Editing a nanobody against a bacterial cytoplasmic protein

The target is a bacterial cytoplasmic protein, or possibly one domain of it: MTATITEKDREMARRCVECPVCTRARRKQRGVIFWFVKAIEDGLCPYCQAYERVYGRKAHEPEPRQP

The starting binder is a nanobody (VHH): EVQLLESGGGEVQPGGSLRLSCAASGFTSSILLYSWYRQAPGKQREWVSTIASNGMTLYAESVKGRFTISRDNAKNTLYLQMSSLRAEDTAVYYCAANTDDSDGDDPTDPNYVDYWGQGTLVTVKP

Folding the sequences together gives this model.
Amino acid sequence: MTATITEKDREMARRCVECPVCTRARRKQRGVIFWFVKAIEDGLCPYCQAYERVYGRKAHEPEPRQP
Amino acid sequence: EVQLLESGGGEVQPGGSLRLSCAASGFTSSILLYSWYRQAPGKQREWVSTIASNGMTLYAESVKGRFTISRDNAKNTLYLQMSSLRAEDTAVYYCAANTDDSDGDDPTDPNYVDYWGQGTLVTVKP
Repeated sequence: MTATITEKDREMARRCVECPVCTRARRKQRGVIFWFVKAIEDGLCPYCQAYERVYGRKAHEPEPRQP
Repeated sequence: EVQLLESGGGEVQPGGSLRLSCAASGFTSSILLYSWYRQAPGKQREWVSTIASNGMTLYAESVKGRFTISRDNAKNTLYLQMSSLRAEDTAVYYCAANTDDSDGDDPTDPNYVDYWGQGTLVTVKP
């Protein structure tokens, strides 16, 4: 069953939202930084894991389009 | 005028340890990835390890468990702690940096590194 999202989860996810490394990956969708985020997001980066729990997408996935 | 200066290379016996340092200066853009590469004689330069500005690390399989990459933010210095050294670790070790504006398809490909140091030689005697 889905775990309850905590305030700690939201704080860690916000750090991923604000992280220059993850932000660059999400924006560019290619390049060395994008590859690095994909390599770490599932098992090595607790901020990226929290981001996925809170937003339902991987840290490297593009932000939803905002026309 | 970005500069990366490696130091700490030298000769060591098999099973020994060595700590490499890389001092960074002259940066006007944020560095997002710091890496170590190495090049053995007659071989292509190969990726060793990367630490990102968010603190996350990755290692090539050949060095995992033996090498530790770290960074001292106060000193703008990148480190590589090498232990359990083997003859195949003999190489010139290069410090590398990628900034916010990097484009590349494979960060293990040295052609996508933004900035290189001049290298420091590590020799593991047989």

Nothing here is measured; all structures and outcomes are computed predictions. Residues are numbered sequentially along each chain, not by an antibody scheme.

The nanobody sits on a largely helical surface. In CDR1, Leu32 and Leu33 rest against target Val21, Arg24, Val32, Ile33 and Phe36. CDR2 gathers around target Phe36 and Ile40. CDR3 covers target Val32 and Trp35, forms salt bridges to target Arg24, and hydrogen-bonds to the backbone of target Gly31 and Val32. Each mutant makes one edit to the running best, and the edit is kept only if predicted binding improves.

Mutant 1. Ser53 to Tyr enlarges a CDR2 residue that only grazes target Val21. Predicted binding after this edit is about the same. The tyrosine lies against target Pro20, while binder Asn98 loses touch with target Val32, so gain and loss may cancel.

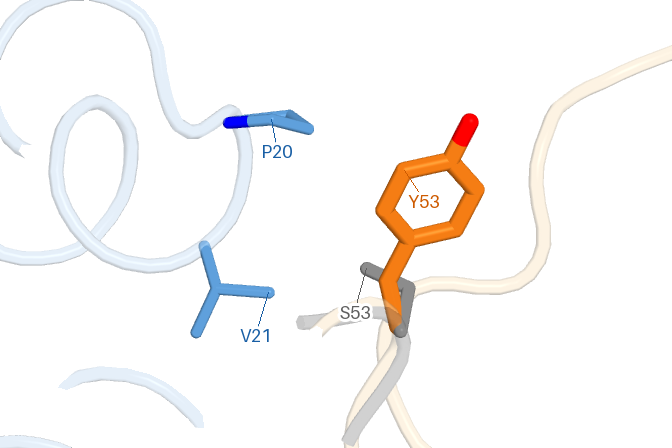
Ser53 to Tyr, with the old side chain gray, the new one orange, and target Pro20 and Val21 blue. Dashes in these pictures mark polar contacts in a single prediction; some don't hold up in repeat predictions, and the text doesn't count them.

Mutant 2. Met56 to Phe changes a CDR2 residue touching target Phe36, Ile40, Cys45 and Pro46. Mutant and running best are predicted to bind about equally. The ring trades Pro46 for target Leu44, the pose shifts, and binder Gly104 loses its hydrogen bond to target Gly31. The ring seems to rearrange contacts without improving them.

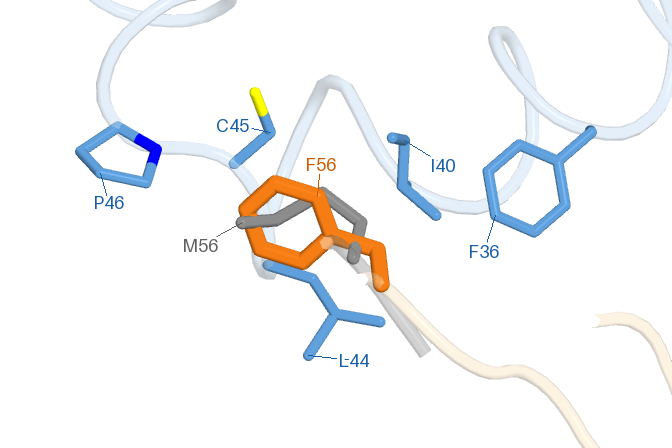
Met56 to Phe, with target Phe36, Ile40, Leu44, Cys45 and Pro46.

Mutant 3. Leu32 to Met alters the CDR1 contact with target Val21, Arg24 and Ile33. Its predicted affinity comes out far ahead, making it the running best. Methionine keeps those neighbors and adds target Pro20, while binder Asp101 and Ser102 gain polar contacts with target Lys28. The flexible, unbranched chain probably fits this patch better and may help CDR3 settle.

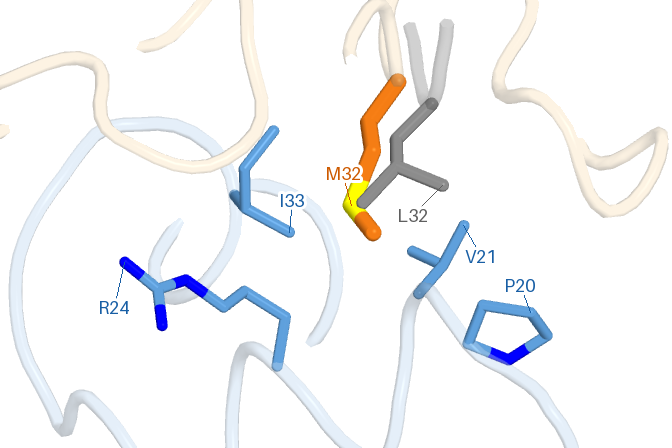
Leu32 to Met, with target Pro20, Val21, Arg24 and Ile33.

Mutant 4. Ser53 to Ile replaces the serine at the fringe of target Val21. With this edit, predicted binding goes up, and Ile53 joins Met32 in the running best. Isoleucine takes over the Val21 contact from Met32, and binder Ser102 gains packing and a backbone hydrogen bond with target Val32. A compact aliphatic group plausibly suits Val21 better than serine or tyrosine does.

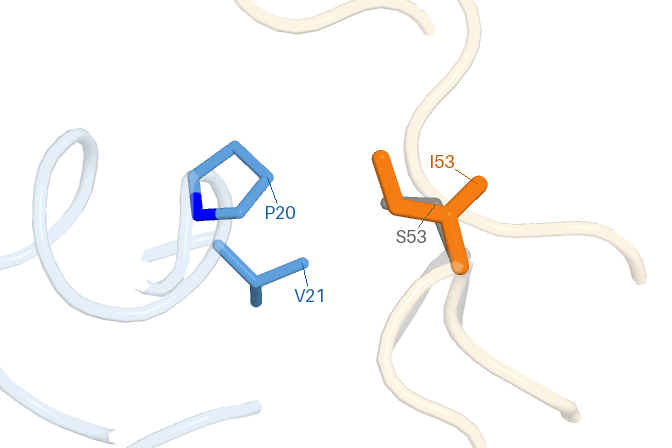
Ser53 to Ile, with target Pro20 and Val21.

Mutant 5. Ser102 to Ile changes a CDR3 residue whose backbone hydrogen-bonds to target Lys28 and Val32. In its presence, modelled binding appears diminished. Isoleucine loses both bonds and merely brushes target Gly31 and Val32. Its branched bulk may keep the loop from seating closely.

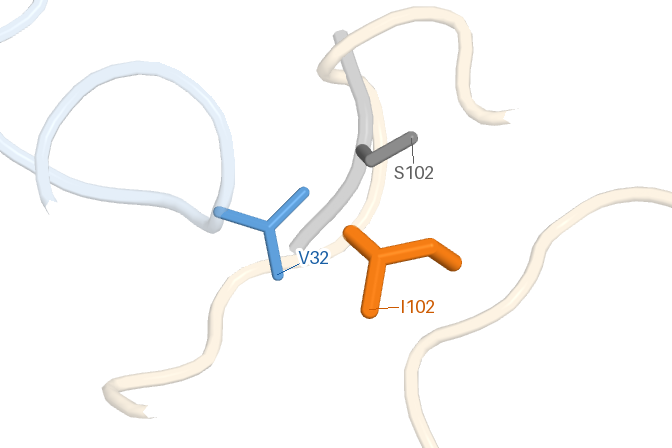
Ser102 to Ile, with target Val32.

Mutant 6. Pro107 to Phe replaces a CDR3 residue resting on target Trp35 and Phe36. Predicted binding afterward is essentially unchanged. The phenylalanine keeps Phe36 and exchanges Trp35 for target Val32 and Ala39, apparently an even trade of nonpolar surface.

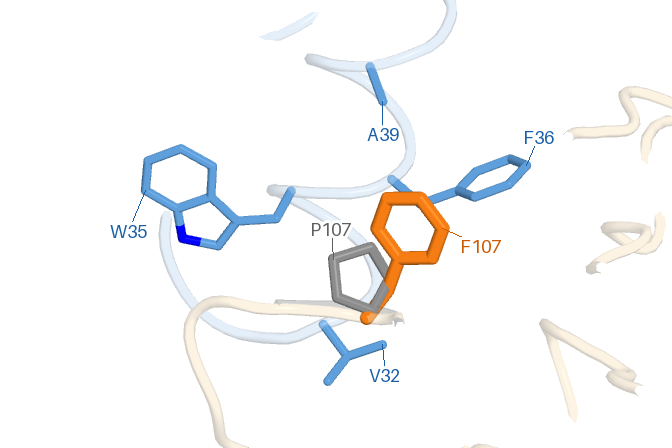
Pro107 to Phe, with target Val32, Trp35, Phe36 and Ala39.

Mutant 7. Met56 to Trp enlarges the side chain lying against target Phe36, Ile40 and Cys45. Versus the running best, this mutant is predicted to bind far more weakly. Tryptophan retains those contacts and adds target Cys22 and Cys48. More contact need not mean better fit, and the large rigid ring may crowd these cysteines.

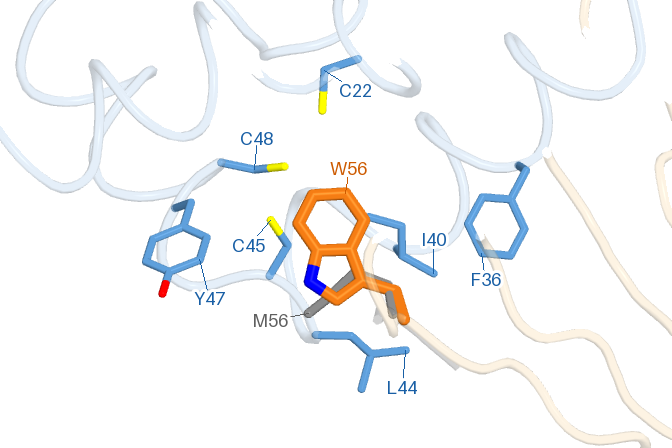
Met56 to Trp, with target Cys22, Phe36, Ile40, Cys45 and Cys48.

Mutant 8. Asp100 to Ser removes a CDR3 charge from a residue that meets target Arg24 through packing and a backbone hydrogen bond. Computed affinity comes out about even. Serine preserves both interactions, suggesting that this charge is dispensable. Binder Asp101 loses its salt bridge to target Lys28 at no evident cost.

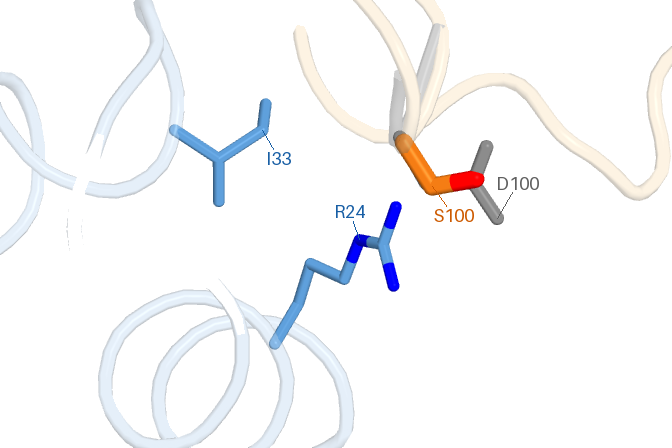
Asp100 to Ser, with target Arg24 and Ile33.

Mutant 9. Asn54 to Phe changes a CDR2 residue touching target Cys19 and Val21. If you make this edit, predicted binding drops sharply. Phenylalanine keeps only Cys19. The site may have little room for a ring, or the loop may depend on asparagine for its shape.

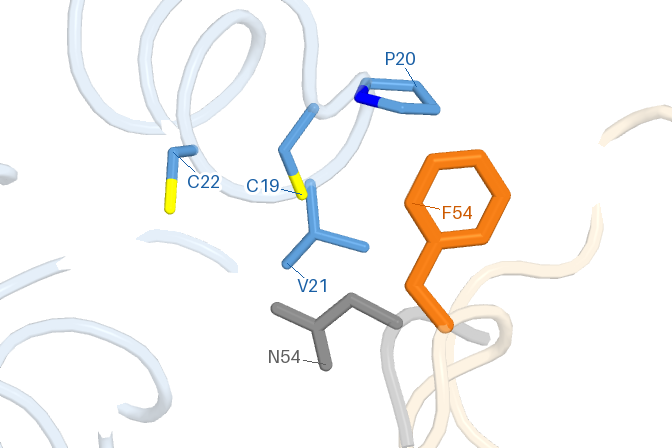
Asn54 to Phe, with target Cys19, Pro20, Val21 and Cys22.

Mutant 10. Met32 to Tyr puts a ring where methionine meets target Pro20, Arg24 and Ile33. Modelled binding appears greatly diminished. Tyrosine hydrogen-bonds to Arg24 but gives up Pro20, and binder Asp101 loses its links to target Arg24 and Lys28. The stiff ring probably disturbs a polar network that methionine accommodates.

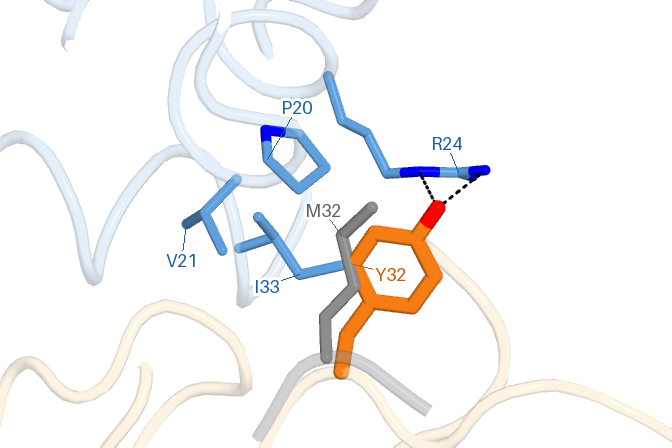
Met32 to Tyr, with target Pro20, Val21, Arg24 and Ile33.

Mutant 11. Asn98 to Val makes a CDR3 neighbor of target Val32 nonpolar. Predicted binding after the edit is weaker. Valine still touches Val32. Binder Asp101 loses its salt bridge to target Lys28, but that loss is harmless in mutant 8, so the contacts offer no clear explanation.

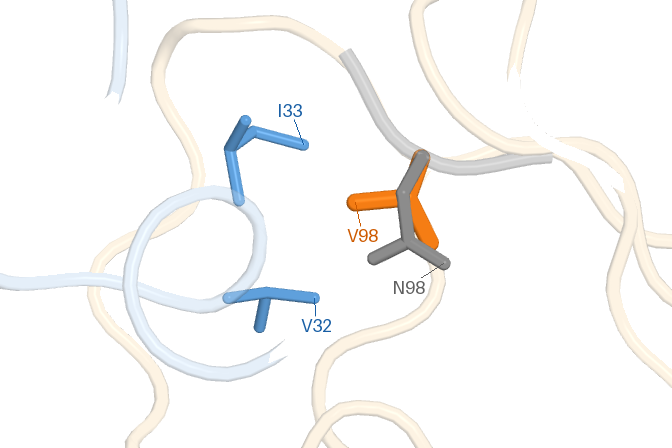
Asn98 to Val, with target Val32 and Ile33.

Mutant 12. Ala52 to Val adds bulk to a CDR2 residue lying against target Phe36. The mutant is expected to bind much more weakly than the running best. Valine reaches target Val21 as well, while binder Asn54 loses that contact. The space likely accommodates little more than a methyl group.

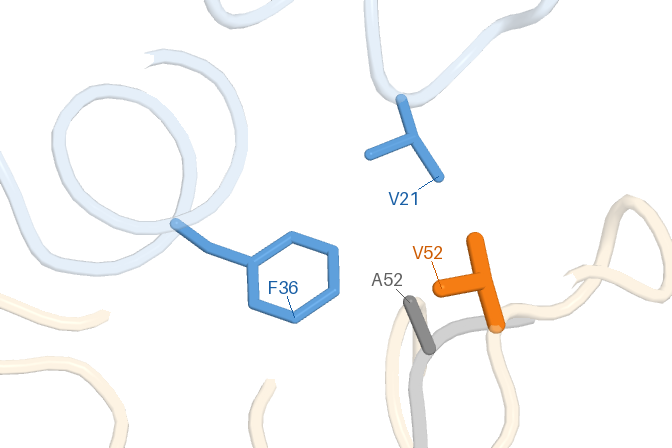
Ala52 to Val, with target Val21 and Phe36.

Mutant 13. Asn98 to Leu swaps the amide beside target Val32 for a hydrocarbon of similar size. Predicted affinity comes out behind. Leucine keeps the contact, but binder Asp101 loses its hydrogen bond and salt bridge to target Lys28. Since valine also falls short, asparagine's polar group may help shape CDR3.

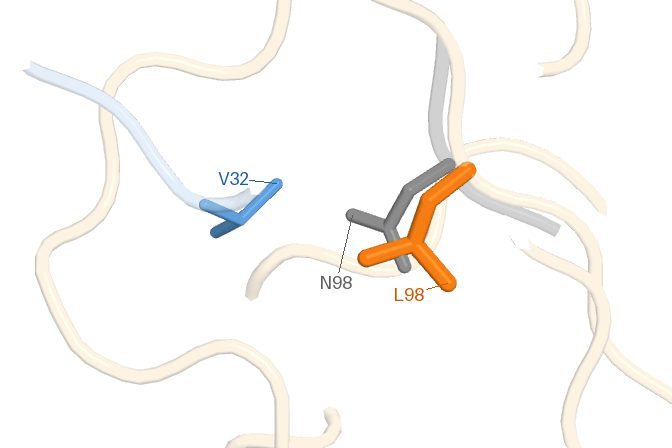
Asn98 to Leu, with target Val32.

Mutant 14. Leu58 to Trp enlarges a CDR2 residue touching target Phe36 and Ile40. With this edit, predicted binding stays roughly put. Tryptophan also covers target Ala39 and Leu44, but binder Met56 comes off target Phe36, which may offset the added surface.

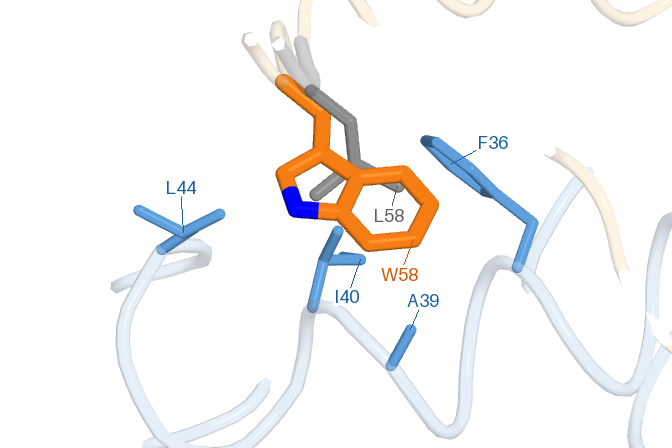
Leu58 to Trp, with target Phe36, Ala39, Ile40 and Leu44.

Mutant 15. Met56 to Asn puts a shorter, polar residue where methionine meets target Phe36, Ile40 and Cys45. Modelled binding appears largely unaffected. Asparagine keeps the same neighbors. Taken with phenylalanine and tryptophan, this suggests a size limit more than a need for hydrophobicity.

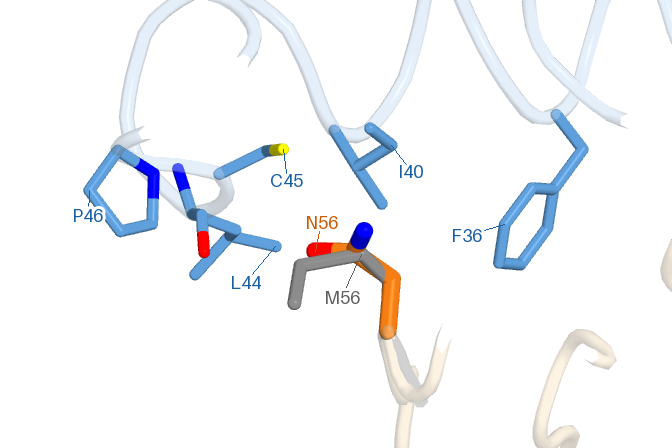
Met56 to Asn, with target Phe36, Ile40, Leu44, Cys45 and Pro46.

Mutant 16. Gly104 to Glu adds a charged side chain where the CDR3 backbone pairs with that of target Gly31 and Val32. Predicted binding afterward is far weaker. Glutamate only skims target Arg30, Gly31 and Val32, the backbone bonds vanish, and binder Asp101 loses its salt bridges. The side chain probably blocks the loop's close approach.

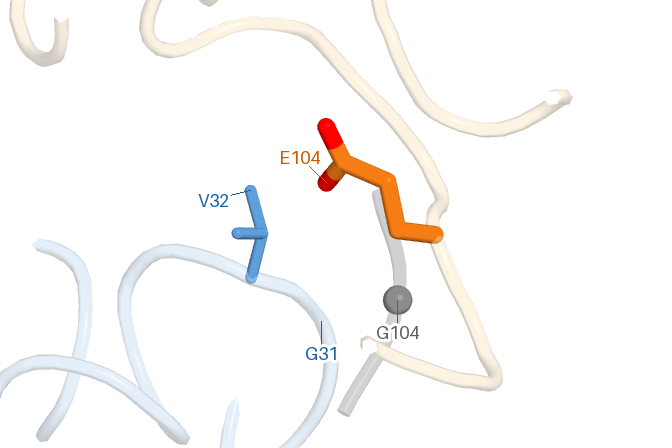
Gly104 to Glu, with target Gly31 and Val32 and the old binder laid onto the new pose.

Mutant 17. Asp105 to Trp replaces a CDR3 residue resting against target Trp35. Versus the running best, the mutant is predicted to bind far less tightly. The new ring still touches Trp35, but binder Asp100 loses packing with target Arg24, and binder Asp101 its bonds to target Lys28. Added bulk or lost charge may reshape the loop.

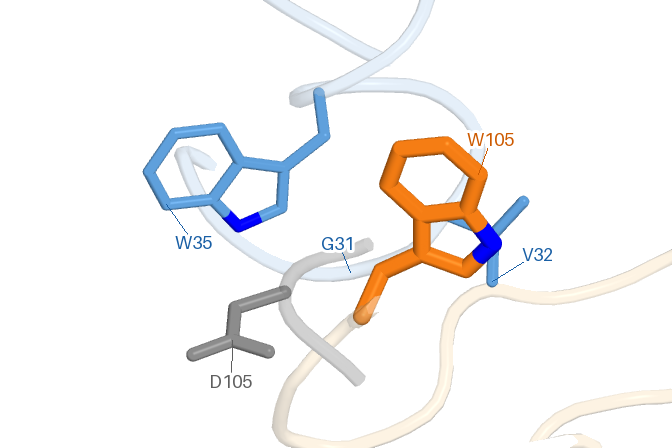
Asp105 to Trp, with target Gly31, Val32 and Trp35.

Mutant 18. Gly104 to Ala adds a methyl group to the residue hydrogen-bonded to target Gly31 and Val32. Computed affinity comes out far behind. The Gly31 bond survives, but both Ala104 and binder Ser102 lack their former backbone bonds to Val32. Together with glutamate, this suggests the loop needs glycine's smallness or backbone freedom.

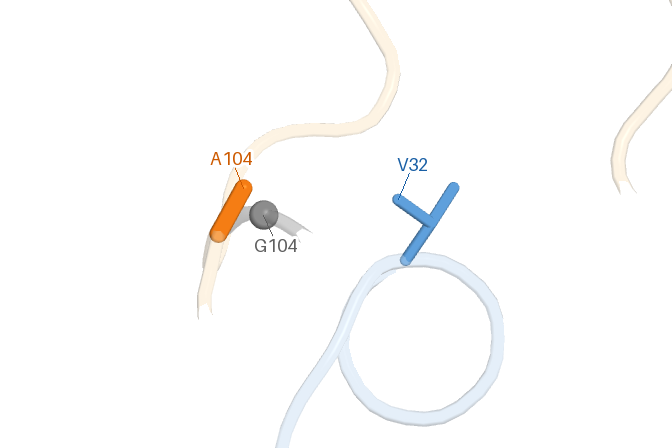
Gly104 to Ala, with target Val32.

Mutant 19. Ser102 to Asp puts a charge on the residue whose backbone bonds to target Lys28 and Val32. In its presence, modelled binding appears greatly diminished. Aspartate hydrogen-bonds to the Val32 backbone, but the original bonds disappear, as do the salt bridges of binder Asp101. Like isoleucine, it may unseat the loop, and repulsion from nearby binder aspartates could add to the cost.

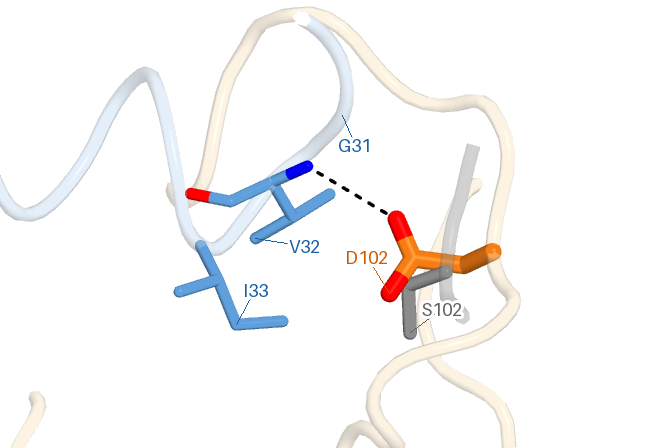
Ser102 to Asp, with target Gly31, Val32 and Ile33.

The overall best design carries Leu32 to Met and Ser53 to Ile. It is predicted to bind far better than the start, with moderate confidence in the modelled interface.

Its sequence is: EVQLLESGGGEVQPGGSLRLSCAASGFTSSIMLYSWYRQAPGKQREWVSTIAINGMTLYAESVKGRFTISRDNAKNTLYLQMSSLRAEDTAVYYCAANTDDSDGDDPTDPNYVDYWGQGTLVTVKP

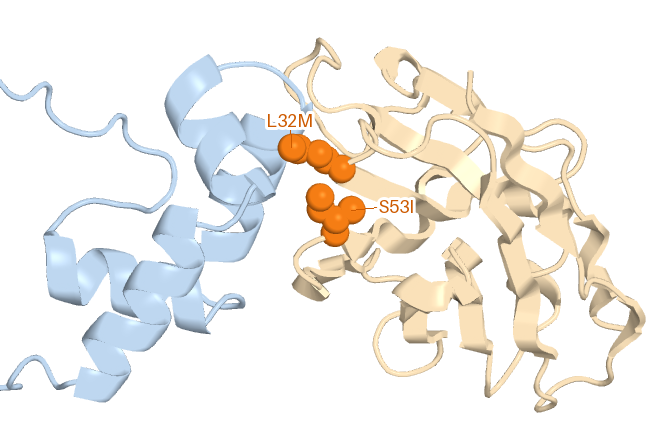
The final complex, with the target pale blue, the binder pale orange, and the side chains changed from the start as orange spheres.

Against this target, the predictions favor well-fitted nonpolar side chains around target Pro20, Val21 and Ile33: a flexible methionine at binder position 32 and an aliphatic isoleucine at 53. Nearby, they favor a small Ala52 against target Phe36 and a compact Asn54 beside target Cys19. In CDR3, they favor Ser102 and Gly104 for backbone pairing at target Gly31 and Val32, along with a polar Asn98 and Asp105. Binder Asp101 bridges target Arg24 and Lys28, although no edit tests it directly.

Binder positions 56, 58, 100 and 107 accept some substitutions without predicted gain. The predictions argue against tyrosine at 32, extra bulk at 52, 54, 102 or 104, aliphatic replacements at 98, and tryptophan at 56 or 105. Overall, they favor a close fit that leaves CDR3 seated over larger side chains that simply touch more of the target.